# Single-residue swaps in a minibinder against Cytotoxin

The target is Cytotoxin.

Target sequence: MKIYYSQLFKEKVNKLPPDVKKILKKKLELLLQNPYHPSLRTKKIQGTKDIFETSITMGIRLTWQYKEDGIILRNIGEHDKTLKNP

Starting binder sequence: QEENEEFVRKENERLRGMSLPGVFLLYFRNFLQAVRHGASPRRGFRHFLARFRSYARRRAAAQ

Structure prediction before any mutation:
């Protein structure tokens, strides 16, 4: 299974604090095992073509989408801003 | 590229000792959960098949 990273995601991740990056790595490992694990609070973003949001921290959300051979990580950041540009 | 290889390695290690039918069922359950959470059944099924085929190929190559 492959993980793709959008340019926006890469830019946003570089600005995250180191402790949030560590949490992100752990959450990604869990996401790849079971995207619907209760701790991830994954939900489909309505009005989109299979784009999902997943909780990284209380205030930080990740958006991602299925690809045939993996997933693409689309955006990450503050809840309201991330959902405006998923 | 390096992170993708790490995730694949961890997946193989986690699934070590499971039969191929067992892995199929695990990935199929994940597909059913995806549909329950609103994923497209057609795309979800293709993703599940690709993931299982990829794992089966890696497992055969490791023998």
């Amino acid at each position: 299974m492959k993980i793709y990273y959008s340019q926006l995601f890469k830019e946003k991740v570089n600005k995250l604090p180191p402790d949030v990056k560590k949490i992100l790595k752990k959450k990604l490992e869990l996401l790849l095992q079971n995207p619907y694990h209760p701790s991830l609070r994954t939900k489909k973003i309505q009005g989109t073509k299979d784009i999902f949001e997943t909780s990284i921290t209380m205030g930080i959300r990740l958006t991602w989408q299925y690809k045939e051979d993996g997933i693409i990580l689309r955006n990450i950041g503050e809840h309201d801003k991330t959902l405006k540009n998923p | 590229q390096e992170e993708n290889e790490e995730f694949v390695r961890k997946e193989n290690e986690r699934l070590r000792g499971m039969s191929l039918p067992g892995v199929f069922l695990l990935y199929f359950r994940n597909f059913l959960q995806a549909v329950r959470h609103g994923a497209s059944p057609r795309r979800g099924f293709r993703h599940f098949l690709a993931r299982f085929r990829s794992y089966a190929r890696r497992r055969a190559a490791a023998q």

All structures and binding effects described here are computed predictions, not experimental measurements.

## 1. A to E at position 39

This mutant ranks worse than the starting design. The binder's A39 sits in a loop and rests against the target's F52, whereas with glutamate the complex cannot be modelled reliably. A longer, charged side chain may be hard to fit beside that aromatic ring. The starting design remains the parent.

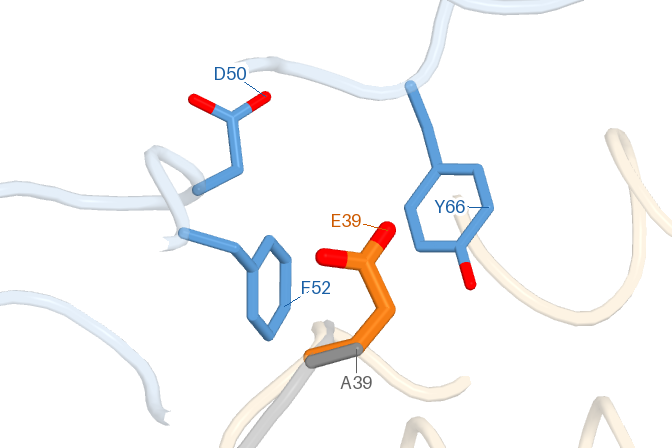
A to E at position 39 near the target's D50, F52 and Y66, with the old side chain in gray, the new one in orange and target residues in blue. Here and below, any dashes link polar atoms that lie close in one sampled model; the discussion ignores those that don't recur across predictions.

## 2. R to G at position 14

The swap leaves the ranking about where it was. In the binder's first helix, R14 lies against the target's Q33, and glycine keeps no consistent contact. Elsewhere, binder E11 picks up the target's M1. Either the arginine contributes little or such shifts make up for it. The parent is unchanged.

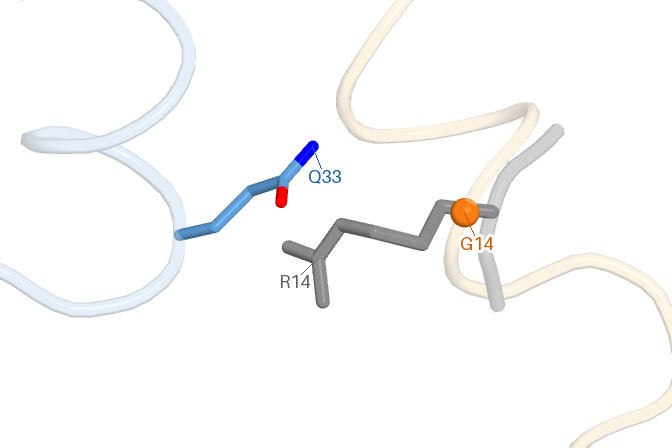
R to G at position 14, shown with the target's Q33.

## 3. A to G at position 34

The mutant is predicted to bind better. A34, in the binder's second helix, contacts the target's Y36 and Y66, while glycine only grazes Y36. Lost contact does not explain a gain by itself, though removing the methyl group may let the helix settle more comfortably against the tyrosines. G34 is carried forward.

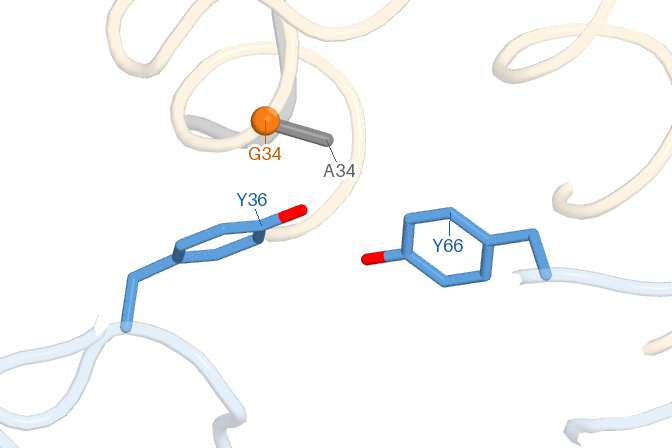
A to G at position 34, beside the target's Y36 and Y66.

## 4. N to L at position 30

Leucine here is predicted to stabilize the complex. N30, in the second helix, hydrogen-bonds to the backbone of the target's Q33, whereas L30 leans on the target's N34. Binder K10 also loses its close packing with the target's E29. Covering surface with a nonpolar side chain seems worth more here than a hydrogen bond that water could also supply. L30 joins the parent.

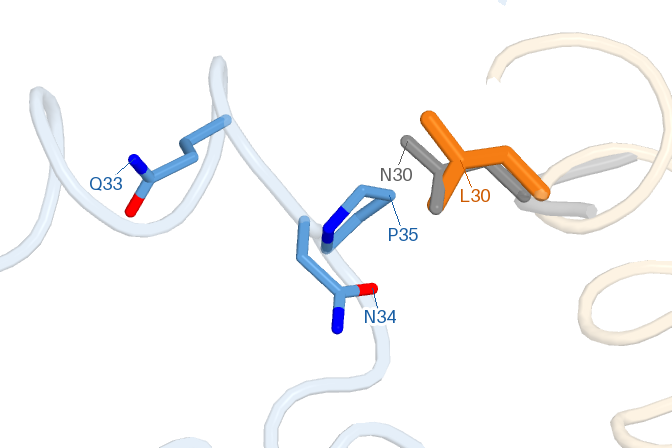
N to L at position 30, with the target's Q33, N34 and P35.

## 5. F to L at position 7

This swap is predicted to weaken binding. From the first helix, F7 meets the target's I3, E29 and L32. Leucine keeps I3 and E29 and reaches L28, but lets go of L32, while binder K10 ends up near the target's like-charged K25. Poorer coverage of the hydrophobic patch around L32 may be the cost. The parent keeps F7.

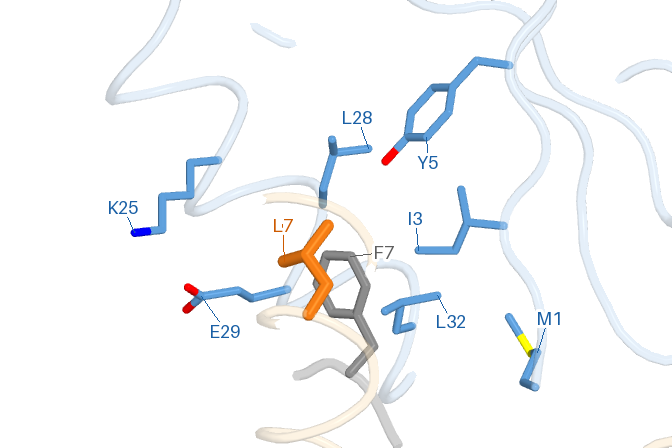
F to L at position 7, among target residues including I3, L28, E29 and L32.

## 6. H to I at position 37

Mutant and parent rank about equally. H37, in the second helix, sits against the target's Y36, and isoleucine keeps that contact while adding F52. In the third helix, binder A50 and S54 engage the target's D69, and H47 loses its hydrogen bond to the target's K67 backbone. These exchanges bring no net gain, so H37 stays.

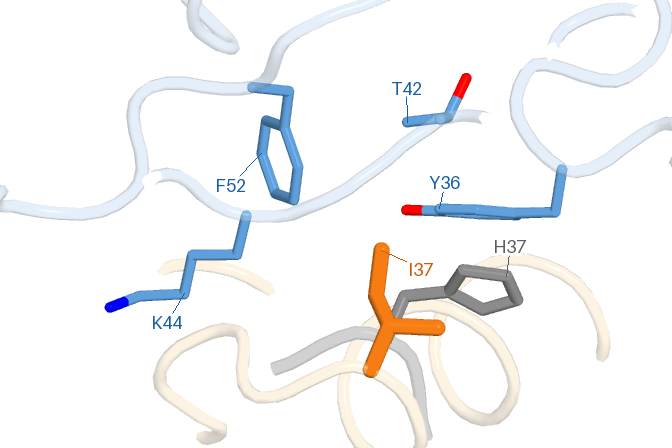
H to I at position 37, with the target's Y36, T42, K44 and F52.

## 7. R to I at position 43

With isoleucine, the binder is predicted to bind more tightly. In the parent, R43 of the third helix presses against the target's K49, putting like charges together. I43 only brushes the target's K49, D50 and Y66, and binder K10 regains its packing with the target's E29. Relief of repulsion is a likelier explanation than the slight contact isoleucine makes. This mutant becomes the parent.

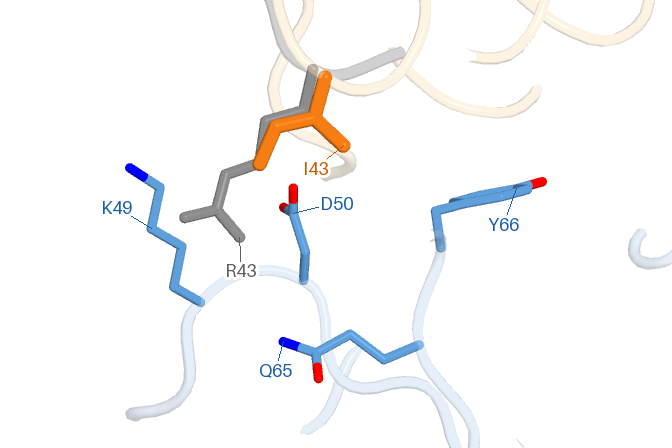
R to I at position 43, near the target's K49, D50, Q65 and Y66.

## 8. R to N at position 14

Predicted binding is essentially unchanged. The shorter asparagine hardly reaches the target's Q33, which arginine lies against. Binder K10 also loses both its packing and its salt bridge with the target's E29, with no evident penalty. As with glycine, position 14 appears to carry little load. R14 is retained.

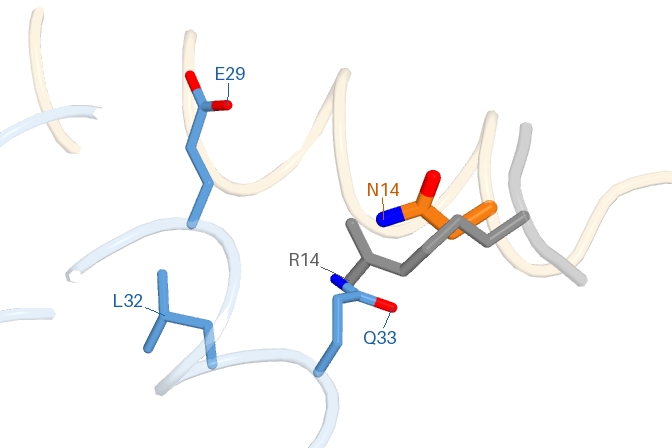
R to N at position 14, with the target's E29, L32 and Q33.

## 9. Q to W at position 33

The tryptophan mutant ranks worse. The binder's Q33, in the second helix, lies against the target's Y36, and so does W33, so the contacts do not explain the drop. The bulky ring finds no new partner and may suit this spot less well than a flexible, polar amide. The swap is dropped.

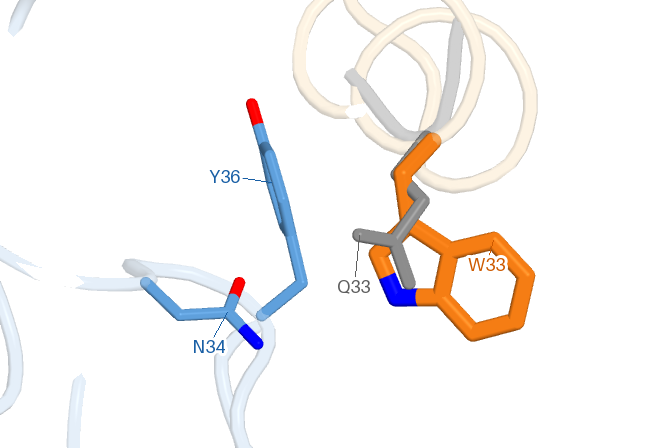
Q to W at binder position 33, beside the target's N34 and Y36.

## 10. A to F at position 39

Phenylalanine is predicted to destabilize the complex. It extends alanine's contact with the target's F52 to D50 and Y66, and binder S40 gains a hydrogen bond to D50. However, binder H47 no longer rests on the target's G70. Since glutamate also fares worse, the loop may have room only for a small residue, with a larger one disturbing the neighboring helix. A39 stays.

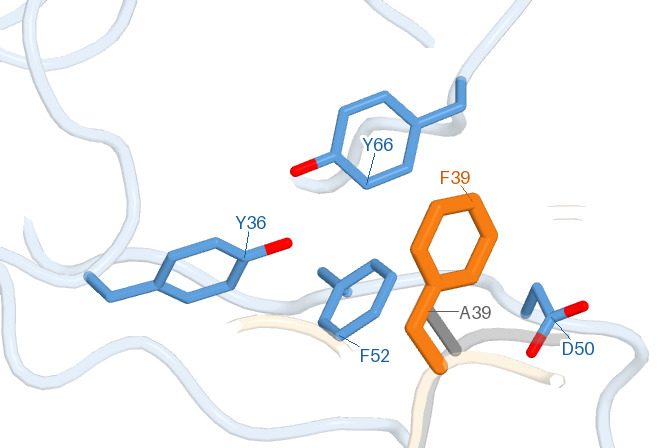
A to F at position 39, with the target's Y36, D50, F52 and Y66.

## 11. R to W at position 51

This mutant ranks far worse than the parent. R51, in the third helix, lies along the target's M1 and hydrogen-bonds to the backbone of its L32. With tryptophan, no dependable binding arrangement emerges. A rigid indole probably cannot match the reach of arginine, whose slender chain delivers hydrogen-bond donors to the backbone. The parent keeps R51.

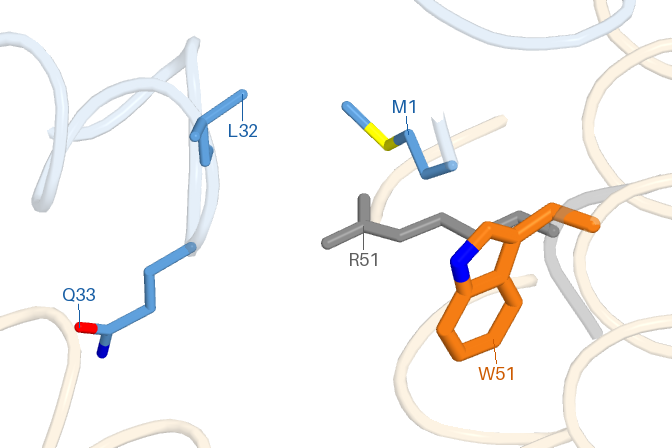
R to W at position 51, with the mutant laid onto the parent's pose beside the target's M1, L32 and Q33.

## 12. E to D at position 6

Shortening this side chain makes no appreciable difference to the ranking. E6, in the first helix, forms a salt bridge with the target's K25 while sitting near the like-charged E29. Aspartate loses the bridge and stays near E29, and binder K10 comes close to K25. The salt bridge therefore seems dispensable. The parent carries on with E6.

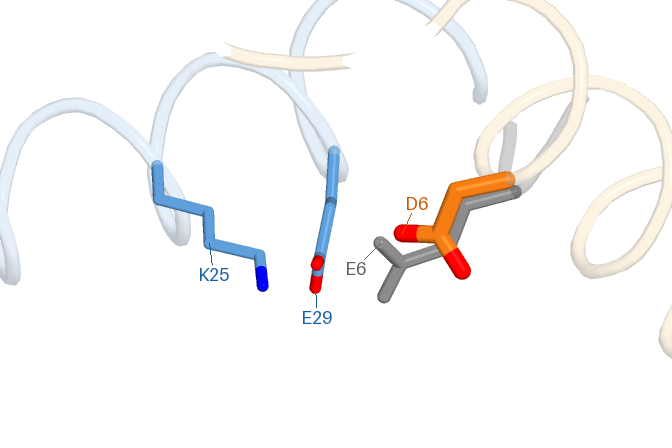
E to D at position 6, with the target's K25 and E29.

## 13. E to R at position 6

Reversing the charge is predicted to make the binder bind more weakly. Arginine exchanges the relationships that glutamate has, bridging to the target's E29 while approaching the like-charged K25. Because aspartate loses the K25 bridge without harm, the penalty more plausibly comes from adding a positive charge beside that lysine. The swap is not kept.

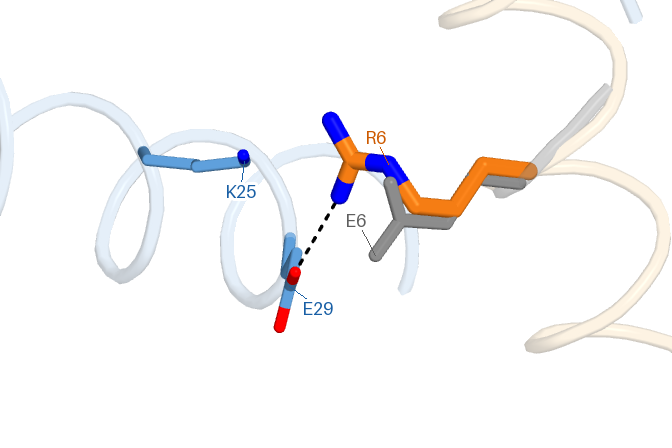
E to R at position 6, shown with the target's K25 and E29.

## 14. F to I at position 7

The isoleucine mutant ranks level with the parent. F7 here contacts the target's I3, L28, E29 and L32, and I7 holds on to I3 and L32. Binder N4 slips off I3, and binder E6 parts from the target's K25 and E29. Isoleucine retains the L32 contact that leucine loses, which may be why it is tolerated. F7 remains in place.

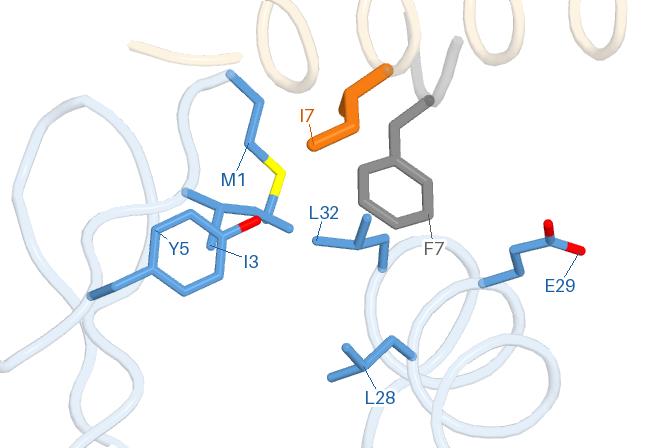
F to I at position 7, among target residues including I3, L28, E29 and L32.

## 15. A to Y at position 39

Tyrosine is predicted to bind worse than alanine. Like phenylalanine, it spreads from the target's F52 onto D50 and Y66, and binder H47 again loses the target's G70. New contacts from binder E11 to the target's M1 and from binder S40 to D50 do not compensate. Every larger residue tried here ranks lower, which points to limited space. A39 is kept.

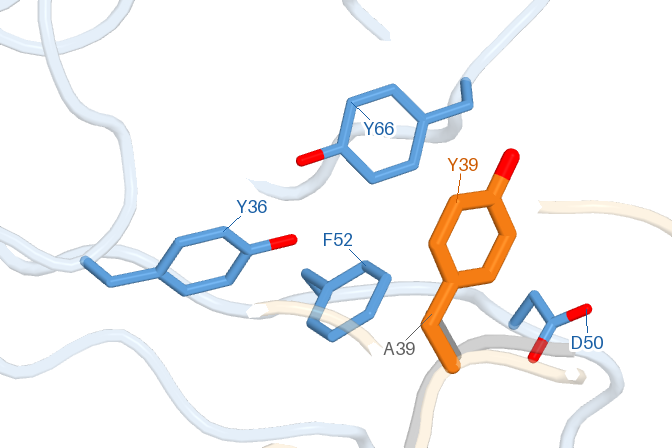
A to Y at position 39, with the target's Y36, D50, F52 and Y66.

## 16. R to F at position 14

The ranking holds steady with this swap. Phenylalanine lies against the target's Q33 just as arginine does. Glycine, asparagine and now an aromatic ring all perform like the parent, suggesting that neither size nor charge matters much here. R14 stays.

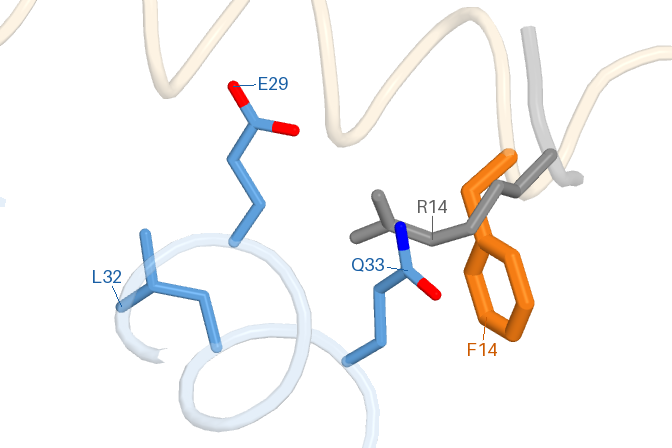
R to F at position 14, with the target's E29, L32 and Q33.

## 17. H to F at position 47

This swap is predicted to stabilize the complex. H47, in the third helix, contacts the target's M1, Y66 and G70 and hydrogen-bonds to the backbone of K67 and G70. Phenylalanine gives up those bonds, keeps the packing and adds I71. The first helix adjusts too: binder F7 trades the target's I3 and E29 for M1, and binder E6 loses its bridge to the target's K25.

The site around position 47 is largely hydrophobic, so a nonpolar ring plausibly suits it better than a polar imidazole. F47 enters the parent.

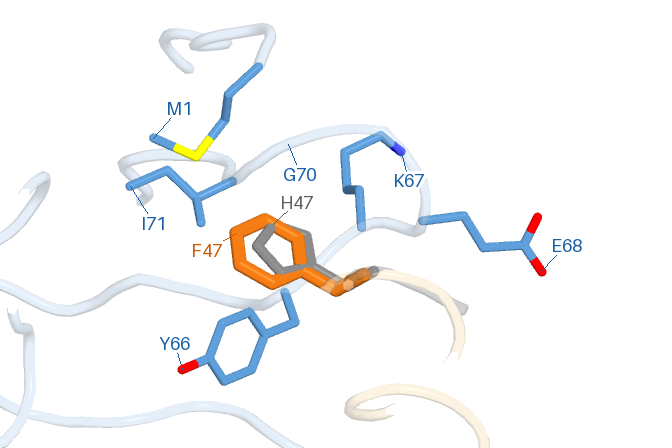
H to F at position 47, among target residues including M1, Y66, K67, G70 and I71.

## 18. Q to L at position 33

The leucine mutant is predicted to bind more weakly. It contacts the target's Y36 as glutamine does, while binder F7 shifts from the target's M1 back to I3. Neither observation clearly accounts for the loss. With tryptophan also ranking lower, this position may prefer a polar side chain. The binder keeps Q33.

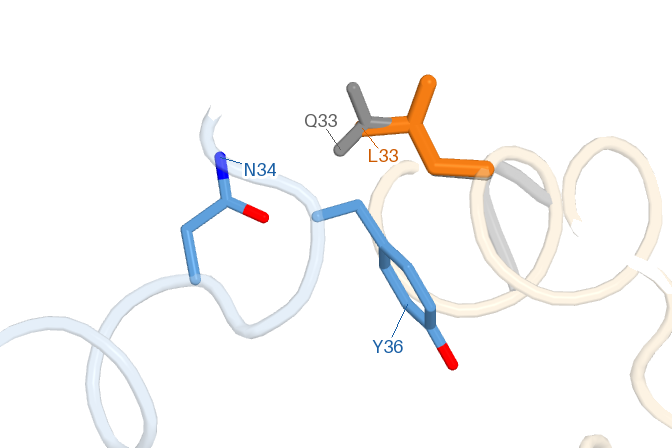
Q to L at binder position 33, beside the target's N34 and Y36.

## 19. K to E at position 10

Glutamate here ranks worse. K10, in the first helix, forms a salt bridge with the target's E29, and the swap replaces it with neighboring negative charges. The bridge disappears without penalty in the position 14 asparagine mutant, so the new repulsion may matter more than the lost attraction. K10 is retained.

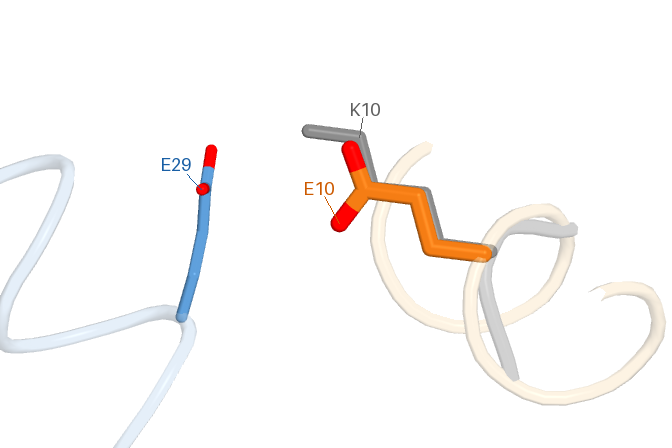
K to E at position 10, with the target's E29.

## The best design and what the target favors

The best design is mutant 17, which combines A to G at position 34, N to L at position 30, R to I at position 43 and H to F at position 47. It ranks far better than the starting design, and its interface is predicted with confidence.

Final binder sequence: QEENEEFVRKENERLRGMSLPGVFLLYFRLFLQGVRHGASPRIGFRFFLARFRSYARRRAAAQ

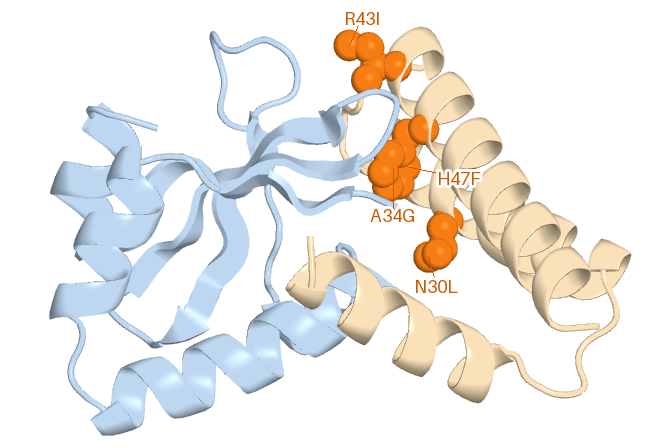
The whole final complex, with the target in pale blue, the binder in pale orange and the side chains that differ from the start as orange spheres.

The predictions favor a hydrophobic center, with binder F47 against the target's M1, Y66, G70 and I71, and binder F7 against M1 and L32. Isoleucine is tolerated at position 7, but leucine is disfavored. Binder R51 appears to be an important anchor to the target's L32 backbone, although tryptophan is the only alternative tested. Leucine is preferred over asparagine at position 30, against the target's N34.

Near the target's Y36, F52 and Y66, the models favor small residues: glycine at binder position 34 and alanine at 39, where glutamate and aromatic rings fare worse. Position 33 does better with glutamine than with leucine or tryptophan. Position 14 accepts varied side chains, and position 37 takes histidine or isoleucine.

For charged positions, the predictions favor avoiding repulsion over adding salt bridges. That means uncharged isoleucine at binder position 43 near the target's K49, an acidic residue rather than arginine at 6 near K25, and lysine rather than glutamate at 10 near E29.